# Antibody Fv design against a Pirellulaceae Nif11 domain-containing protein

Target sequence: MNQEDPTFAEKMLFNANLQEFAMRIGFICGLEAQEKISQAEAYDRIKQLWKELKRSKRNLNIGSDVDKG

Starting Fv, numbered sequentially along each chain: VH: QVQLVQSGAEVKKPGASVKVSCKASGYTLTDSSMHWVRQAPGQGLEWIGEFIIYFRVINYNEKFKSKATMTVDTSTNTAYMELSSLRSEDTAVYYCASLPIYLEPDRKEYWGQGTLVTVSS VL: DIQMTQSPSSLSASVGDRVTITCSASSSVDDLYWYQQKPGKAPKLLIYDFNKLQSGVPSRFSGSGSGTDYTFTISSLQPEDIATYYCQQDSNDSVTFGQGTKVEIK

Here is the predicted structure of the unmutated complex.
């Protein structure tokens, strides 16, 4: 339903991206626990994933609910 | 081995469109982000945009928002970039690049070989 | 957009020389990269996160800098280092490259 609430589709997409973020954090942690990457490399990969999530949030206008009206 | 293979060179007239492909092998494209970069003859590198595929988010350089369209076909593991309303200043080598680091131990950045698009009357 | 001003535009040095290239950003960046590009080839990432060497990159390459001024150094220039070098910034709003520095052997 493309016509319900202009922010509804954006909120659902960002929720899916939060779940994807959590899953990929799990992948990074798994690699580190298996000693396939160092703790420093794991930290750097989390930093990269966070930057990508920030870009996702900005593109979806999440956090602008106060201006509704 | 991880490899990005791009489609061949194209010669187009002004006003036409071109679609450049970038086929990934050795990893699953949806585990990565894909960047597109161009380089006009004798000039520097220019970022066109990125497709953060696992977040389904496309970020274009503002300069290219009305020129470029990025898509992905997950069934063929191939990324695409379409350029519309071509002009002579769009003559360049177009590169795809990817950093598939979340499932792999090696931190490596991969680039396609480039696709020359020539726009001439 | 954050502008990246790279200098010099070209340089010529002898094998074994120390080579230094600079990039200045118009404001703070989230991340900084250095790329090498040889004629007819795609760019190759050498340095990420300001000063970290990419896998397989020789230790004669290094990055440094603070604030808005960043430096790329080749401690002892080798014949295979003939290339054009680019800085690239990554920020919340944009990705931009410097203009490039062509490095040649005398």

All structures and binding outcomes here are computed, not measured.

## Heavy CDR2 and light CDR3

The first mutant pairs heavy Y54F with light D90G. The tyrosine lies against target E20 and R24 and hydrogen-bonds to target E52, while the aspartate forms salt bridges with target K51 and R55. Predicted binding is essentially unchanged, so the starting design remains the baseline. Heavy F54 keeps the ring contacts and adds target L49, and light G90 makes no lasting contact. The lost polar bonds may contribute little, or the added packing may offset them.

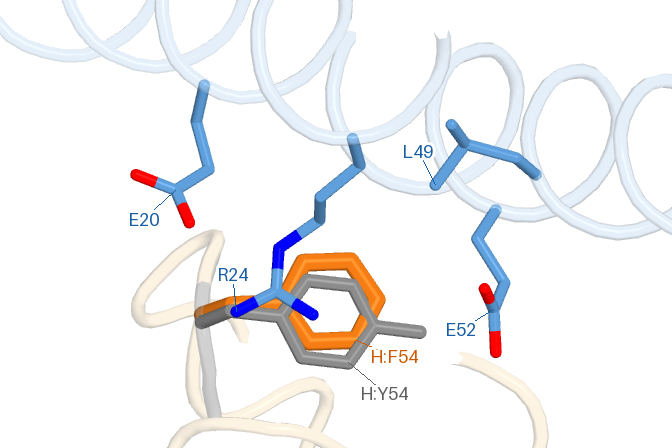
Heavy Y54F with target E20, R24, L49 and E52, showing the old side chain in gray, the new one in orange and target residues in blue. Throughout, dashed lines are the polar contacts of just the one model drawn; the text goes by what most predictions agree on, which may be fewer bonds.

## Heavy CDR1

Heavy S33T replaces a serine that only grazes target E52. The mutation is predicted to be tolerated, without gain, and is not kept. Threonine hydrogen-bonds to E52, but it offers the same hydroxyl chemistry as serine, which may explain the tie.

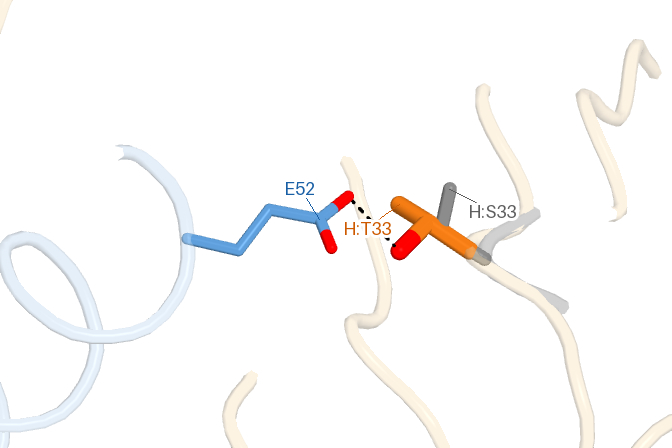
Heavy S33T beside target E52.

## The CDR3 loops

Heavy Y102W enlarges a ring that rests on target I28 and L49 and hydrogen-bonds to target E52 and the L49 backbone. This mutant is a far poorer predicted binder and is dropped. It cannot be placed reliably on the target, so its contacts are unknown. The indole may simply be too large for the site.

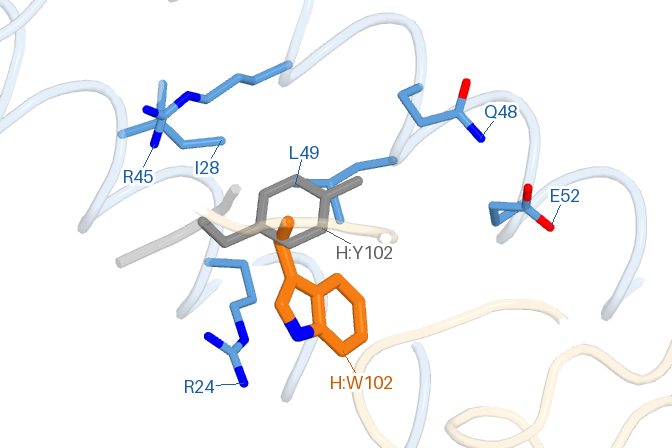
Heavy Y102W with target R24, I28, R45, Q48, L49 and E52.

Heavy L103G and light D93N come together. The leucine leans on target F27, and the aspartate just brushes target R58. The pair outperforms the baseline in silico, and both mutations are carried forward. Heavy G103 has no persistent contact in this model, while light N93 and its neighbor N92 settle against R58. Glycine may let the heavy loop adopt a better shape, and the neutral amide may fit R58 more closely, but this mutant cannot separate the two.

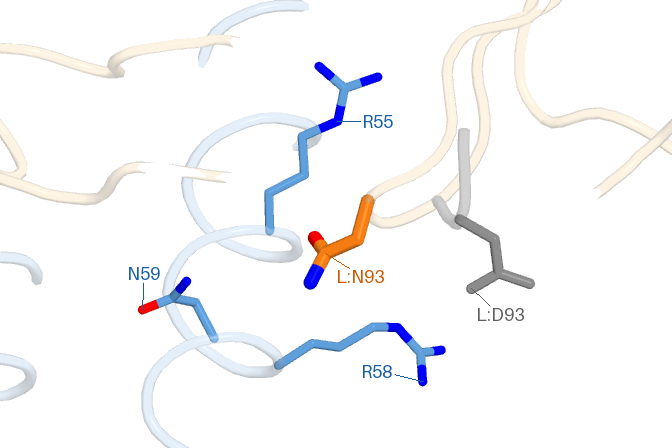
Light D93N with target R55, R58 and N59.

The next mutant combines heavy S33T, heavy Y102F and light Q54E. In the current baseline, heavy S33 hydrogen-bonds to target E52, heavy Y102 touches only target R24, and light Q54 has no regular contact. The combination is predicted to boost binding and becomes the baseline. Heavy T33 keeps the hydrogen bond, and light E54 stays out of contact. Heavy F102 now nestles among target R24, F27, I28 and L49, and heavy I101 gains target Q48. A ring without a hydroxyl plausibly suits this largely hydrophobic patch, though its effect is not isolated.

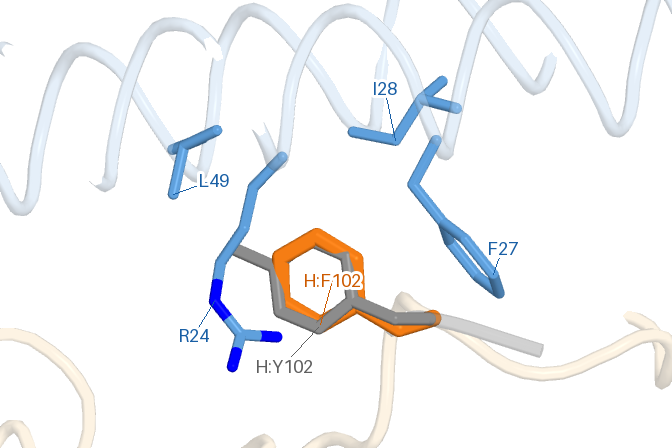
Heavy Y102F with target R24, F27, I28 and L49.

## The heavy-chain loops

Heavy Y54W alters the tyrosine that sits against target E20, R24 and L49 and hydrogen-bonds to target E52. The mutant is expected to be a much weaker binder and is discarded. Tryptophan retains all these contacts, but neighboring heavy F55 loses target E20 and L49. Since phenylalanine is tolerated at heavy 54 in the first mutant, the likely problem is a larger ring crowding its neighbor.

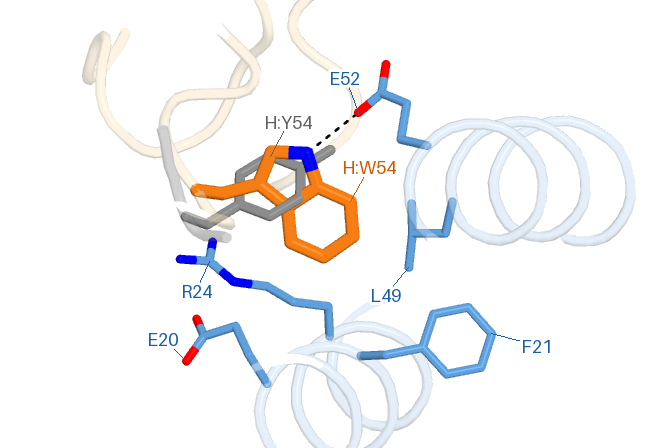
Heavy Y54W with target E20, F21, R24, L49 and E52.

Heavy D106P changes a CDR3 aspartate at the fringe of target R45. It makes no appreciable difference in silico, and the baseline stands. Proline is equally peripheral. Heavy P105 trades its backbone hydrogen bond to R45 for contact with target K36 and I37, one of several small shifts that may cancel out.

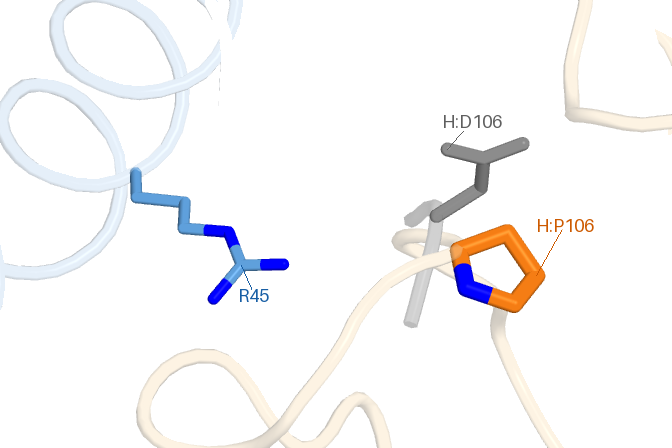
Heavy D106P near target R45.

Heavy T33H and heavy N59E replace residues that hydrogen-bond to target E52 and target N59, respectively. Together they are predicted to be severely damaging, and neither is kept. Histidine still bonds to E52. Glutamate leaves target N59 for a salt bridge with target R58, and heavy F55 loses target S56. The new charge pair may not repay the lost amide contact, or histidine may be too bulky where serine and threonine fit.

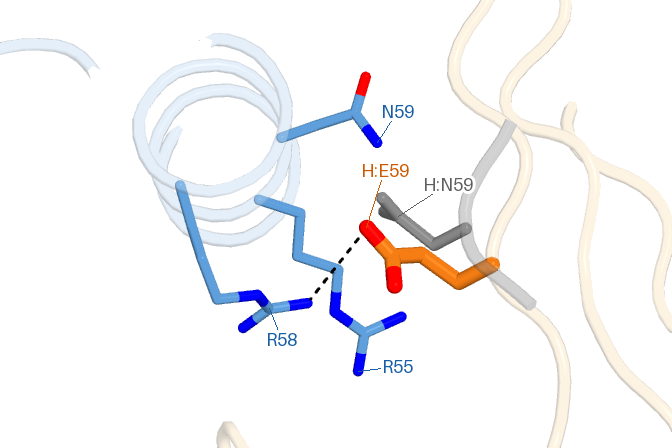
Heavy N59E with target R55, R58 and N59.

Heavy G103M adds a side chain to a residue whose backbone now hydrogen-bonds to target R45. The mutant underperforms badly in silico, so glycine stays. Methionine keeps that bond and gains nothing, so the contacts do not explain the drop. The loop may favor a backbone shape that comes most easily to glycine.

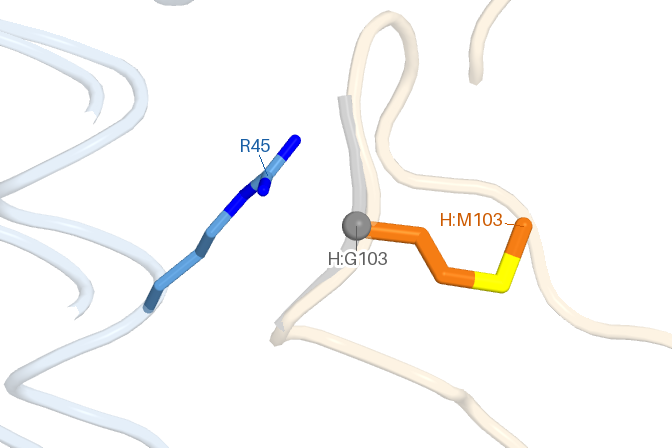
Heavy G103M beside target R45.

## The CDR3 loops and the edges of the site

Another mutant carries heavy I101L, heavy E104D and light V95R. The isoleucine contacts target R45 and Q48 and bonds to R45 through its backbone. The glutamate forms a salt bridge with target K36, and the valine skims target R55. The result is a poorer predicted binder and is not adopted. Heavy L101 keeps Q48 and the backbone bond but no longer packs against R45. Heavy D104, perhaps too short for K36, makes a backbone bond to R45 instead. Light R95 finds no partner and may be repelled by the basic surface around R55. Any of the three could contribute.

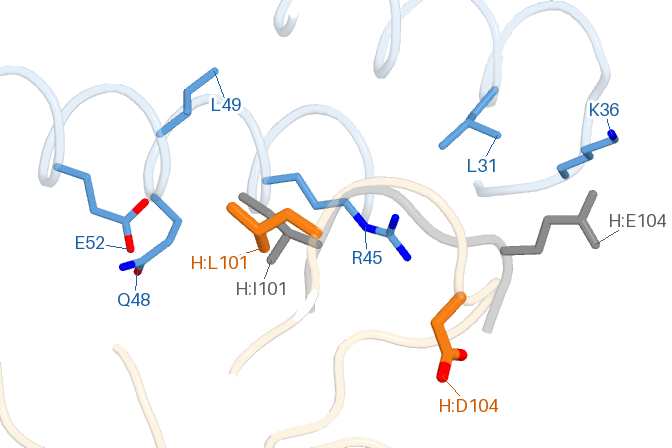
Heavy I101L and E104D with target L31, K36, R45, Q48, L49 and E52.

Heavy D31Y replaces the CDR1 aspartate that forms a salt bridge with target R24. This is predicted to diminish binding sharply, and the aspartate is retained. Tyrosine lies against R24 without complementing its charge, and heavy Y54 loses its own R24 contact. The salt bridge probably helps hold the arginine where the nearby ring can use it.

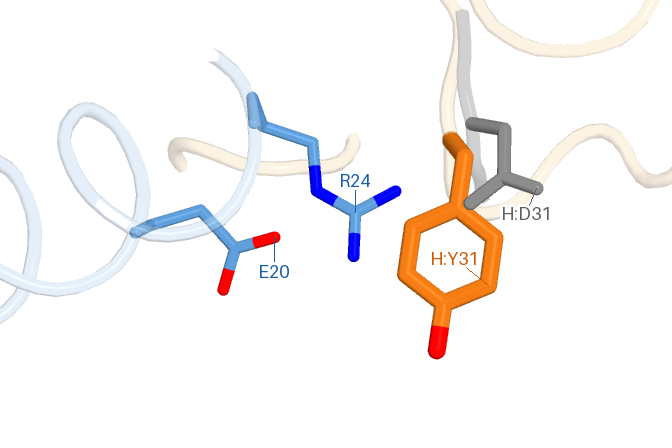
Heavy D31Y with target E20 and R24.

Heavy F55L, heavy I101S and light S91D are made together. The phenylalanine spans target N17, E20, F21, L49, E52, L53 and S56, with a backbone bond to N17. The isoleucine holds target R45 and Q48, and the serine is only marginally in touch with target R55. Much weaker binding is expected, and all three are discarded. Heavy L55 reaches only N17, E20 and E52, while heavy S101 and light D91 have no stable contacts. Lost hydrophobic packing in both heavy loops is the likely cause, though the shares are unknown.

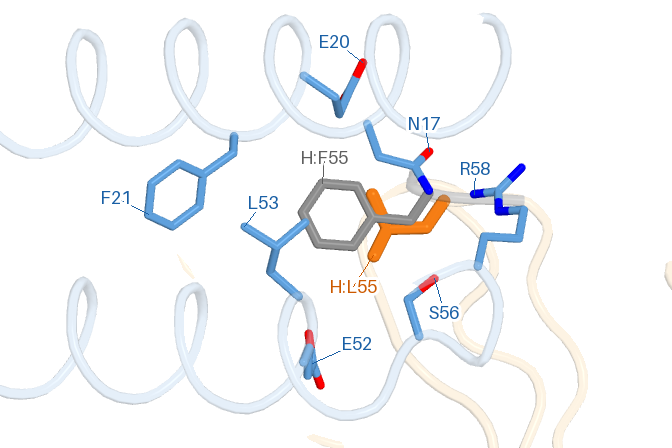
Heavy F55L with target N17, E20, F21, E52, L53, S56 and R58.

Heavy I52F puts a ring in place of a CDR2 isoleucine that abuts target E52. The mutation is predicted to be neutral and is left out. Phenylalanine also reaches target R55, but heavy F55 loses target S56 and heavy I101 loses packing with target R45, so gains and losses may balance.

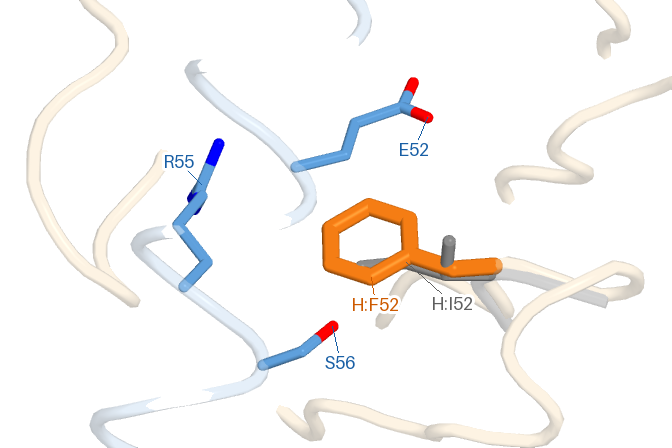
Heavy I52F with target E52, R55 and S56.

Heavy G103R is paired with light Y33D. The glycine backbone hydrogen-bonds to target R45, and the CDR1 tyrosine to target K51. This mutant falls far below the baseline in silico and is set aside. Heavy R103 touches target F27 but gives up the R45 bond, and light D33 fails to engage K51. Heavy T33 and Y54 also lose their hydrogen bonds to target E52. The result fits a preference for glycine at heavy 103, although losing the tyrosine may matter too.

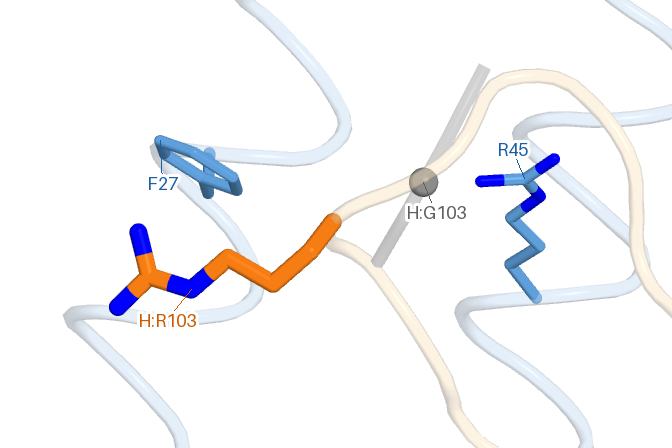
Heavy G103R with target F27 and R45.

## Light CDR3

Light V95F enlarges the valine that hardly reaches target R55. The mutant is expected to be a much stronger binder and takes over as the baseline. Phenylalanine lies against R55, and light N93 gains a hydrogen bond to the R55 backbone and packing with target R58. The ring probably fills spare room and offers the arginine a cation–π partner.

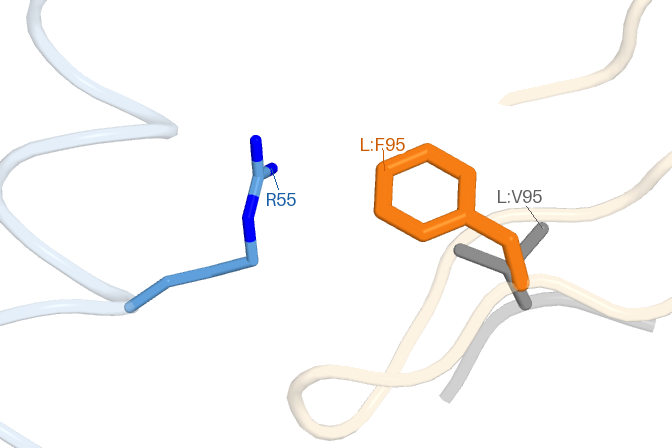
Light V95F beside target R55.

Light N93D restores the starting residue in place of an asparagine that now contacts target R55 and R58, hydrogen-bonding to the backbone of the first and to the second. The reversion is predicted to diminish binding, so asparagine stays. Aspartate only grazes R58, and heavy E104 loses its salt bridge to target K36. Despite its complementary charge, aspartate cannot donate a hydrogen bond to a backbone carbonyl, which may be why the amide is favored.

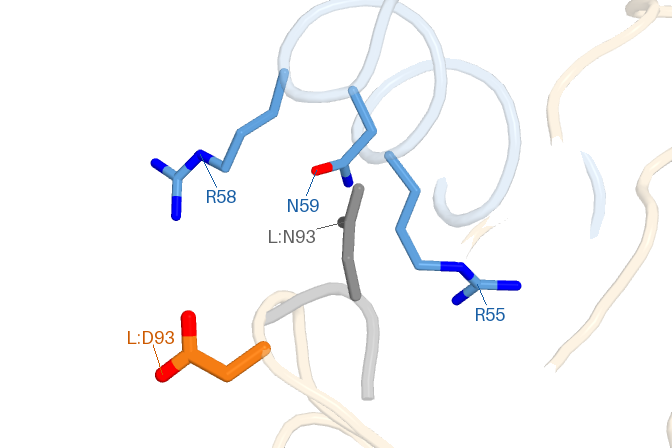
Light N93D with target R55, R58 and N59.

## The whole interface

The best design carries heavy S33T, Y102F and L103G with light Q54E, D93N and V95F. It is a far better predicted binder than the starting Fv, and its interface is modelled with confidence.

Final sequence: VH: QVQLVQSGAEVKKPGASVKVSCKASGYTLTDSTMHWVRQAPGQGLEWIGEFIIYFRVINYNEKFKSKATMTVDTSTNTAYMELSSLRSEDTAVYYCASLPIFGEPDRKEYWGQGTLVTVSS VL: DIQMTQSPSSLSASVGDRVTITCSASSSVDDLYWYQQKPGKAPKLLIYDFNKLESGVPSRFSGSGSGTDYTFTISSLQPEDIATYYCQQDSNNSFTFGQGTKVEIK

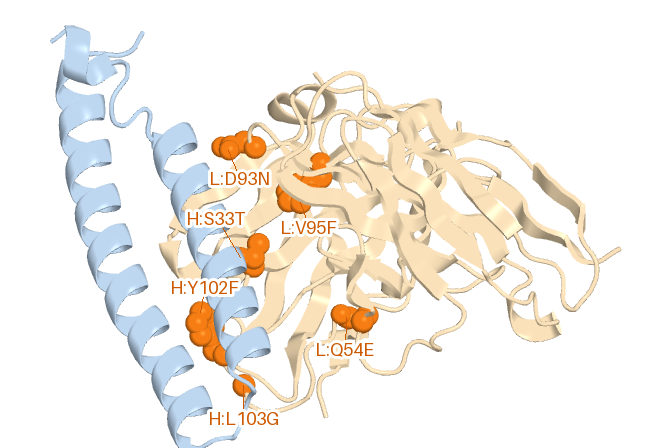
The final complex, with the target in pale blue, the binder in pale orange and side chains that differ from the start as orange spheres.

The predictions favor single aromatic rings along the target's helices: heavy F102 on the patch around target F27, I28 and L49, heavy Y54 and F55 between target E20 and E52, and light F95 against target R55. They also favor glycine at heavy 103 and an amide at light 93, which engages target R55 and R58.

Among the charged contacts, the case is clearest for heavy D31 with target R24. Heavy E104 with target K36, heavy I101 with target R45 and Q48, and a small hydroxyl side chain at heavy 33 facing target E52 also look worth keeping, although their damaging replacements all come with other mutations.

The predictions argue against tryptophan at heavy 54 or 102, long side chains at heavy 103 and, less certainly, smaller residues at heavy 55 and 101. Near the target's arginines, an added acid is no guarantee of better predicted binding, and close fit appears to count as much as charge.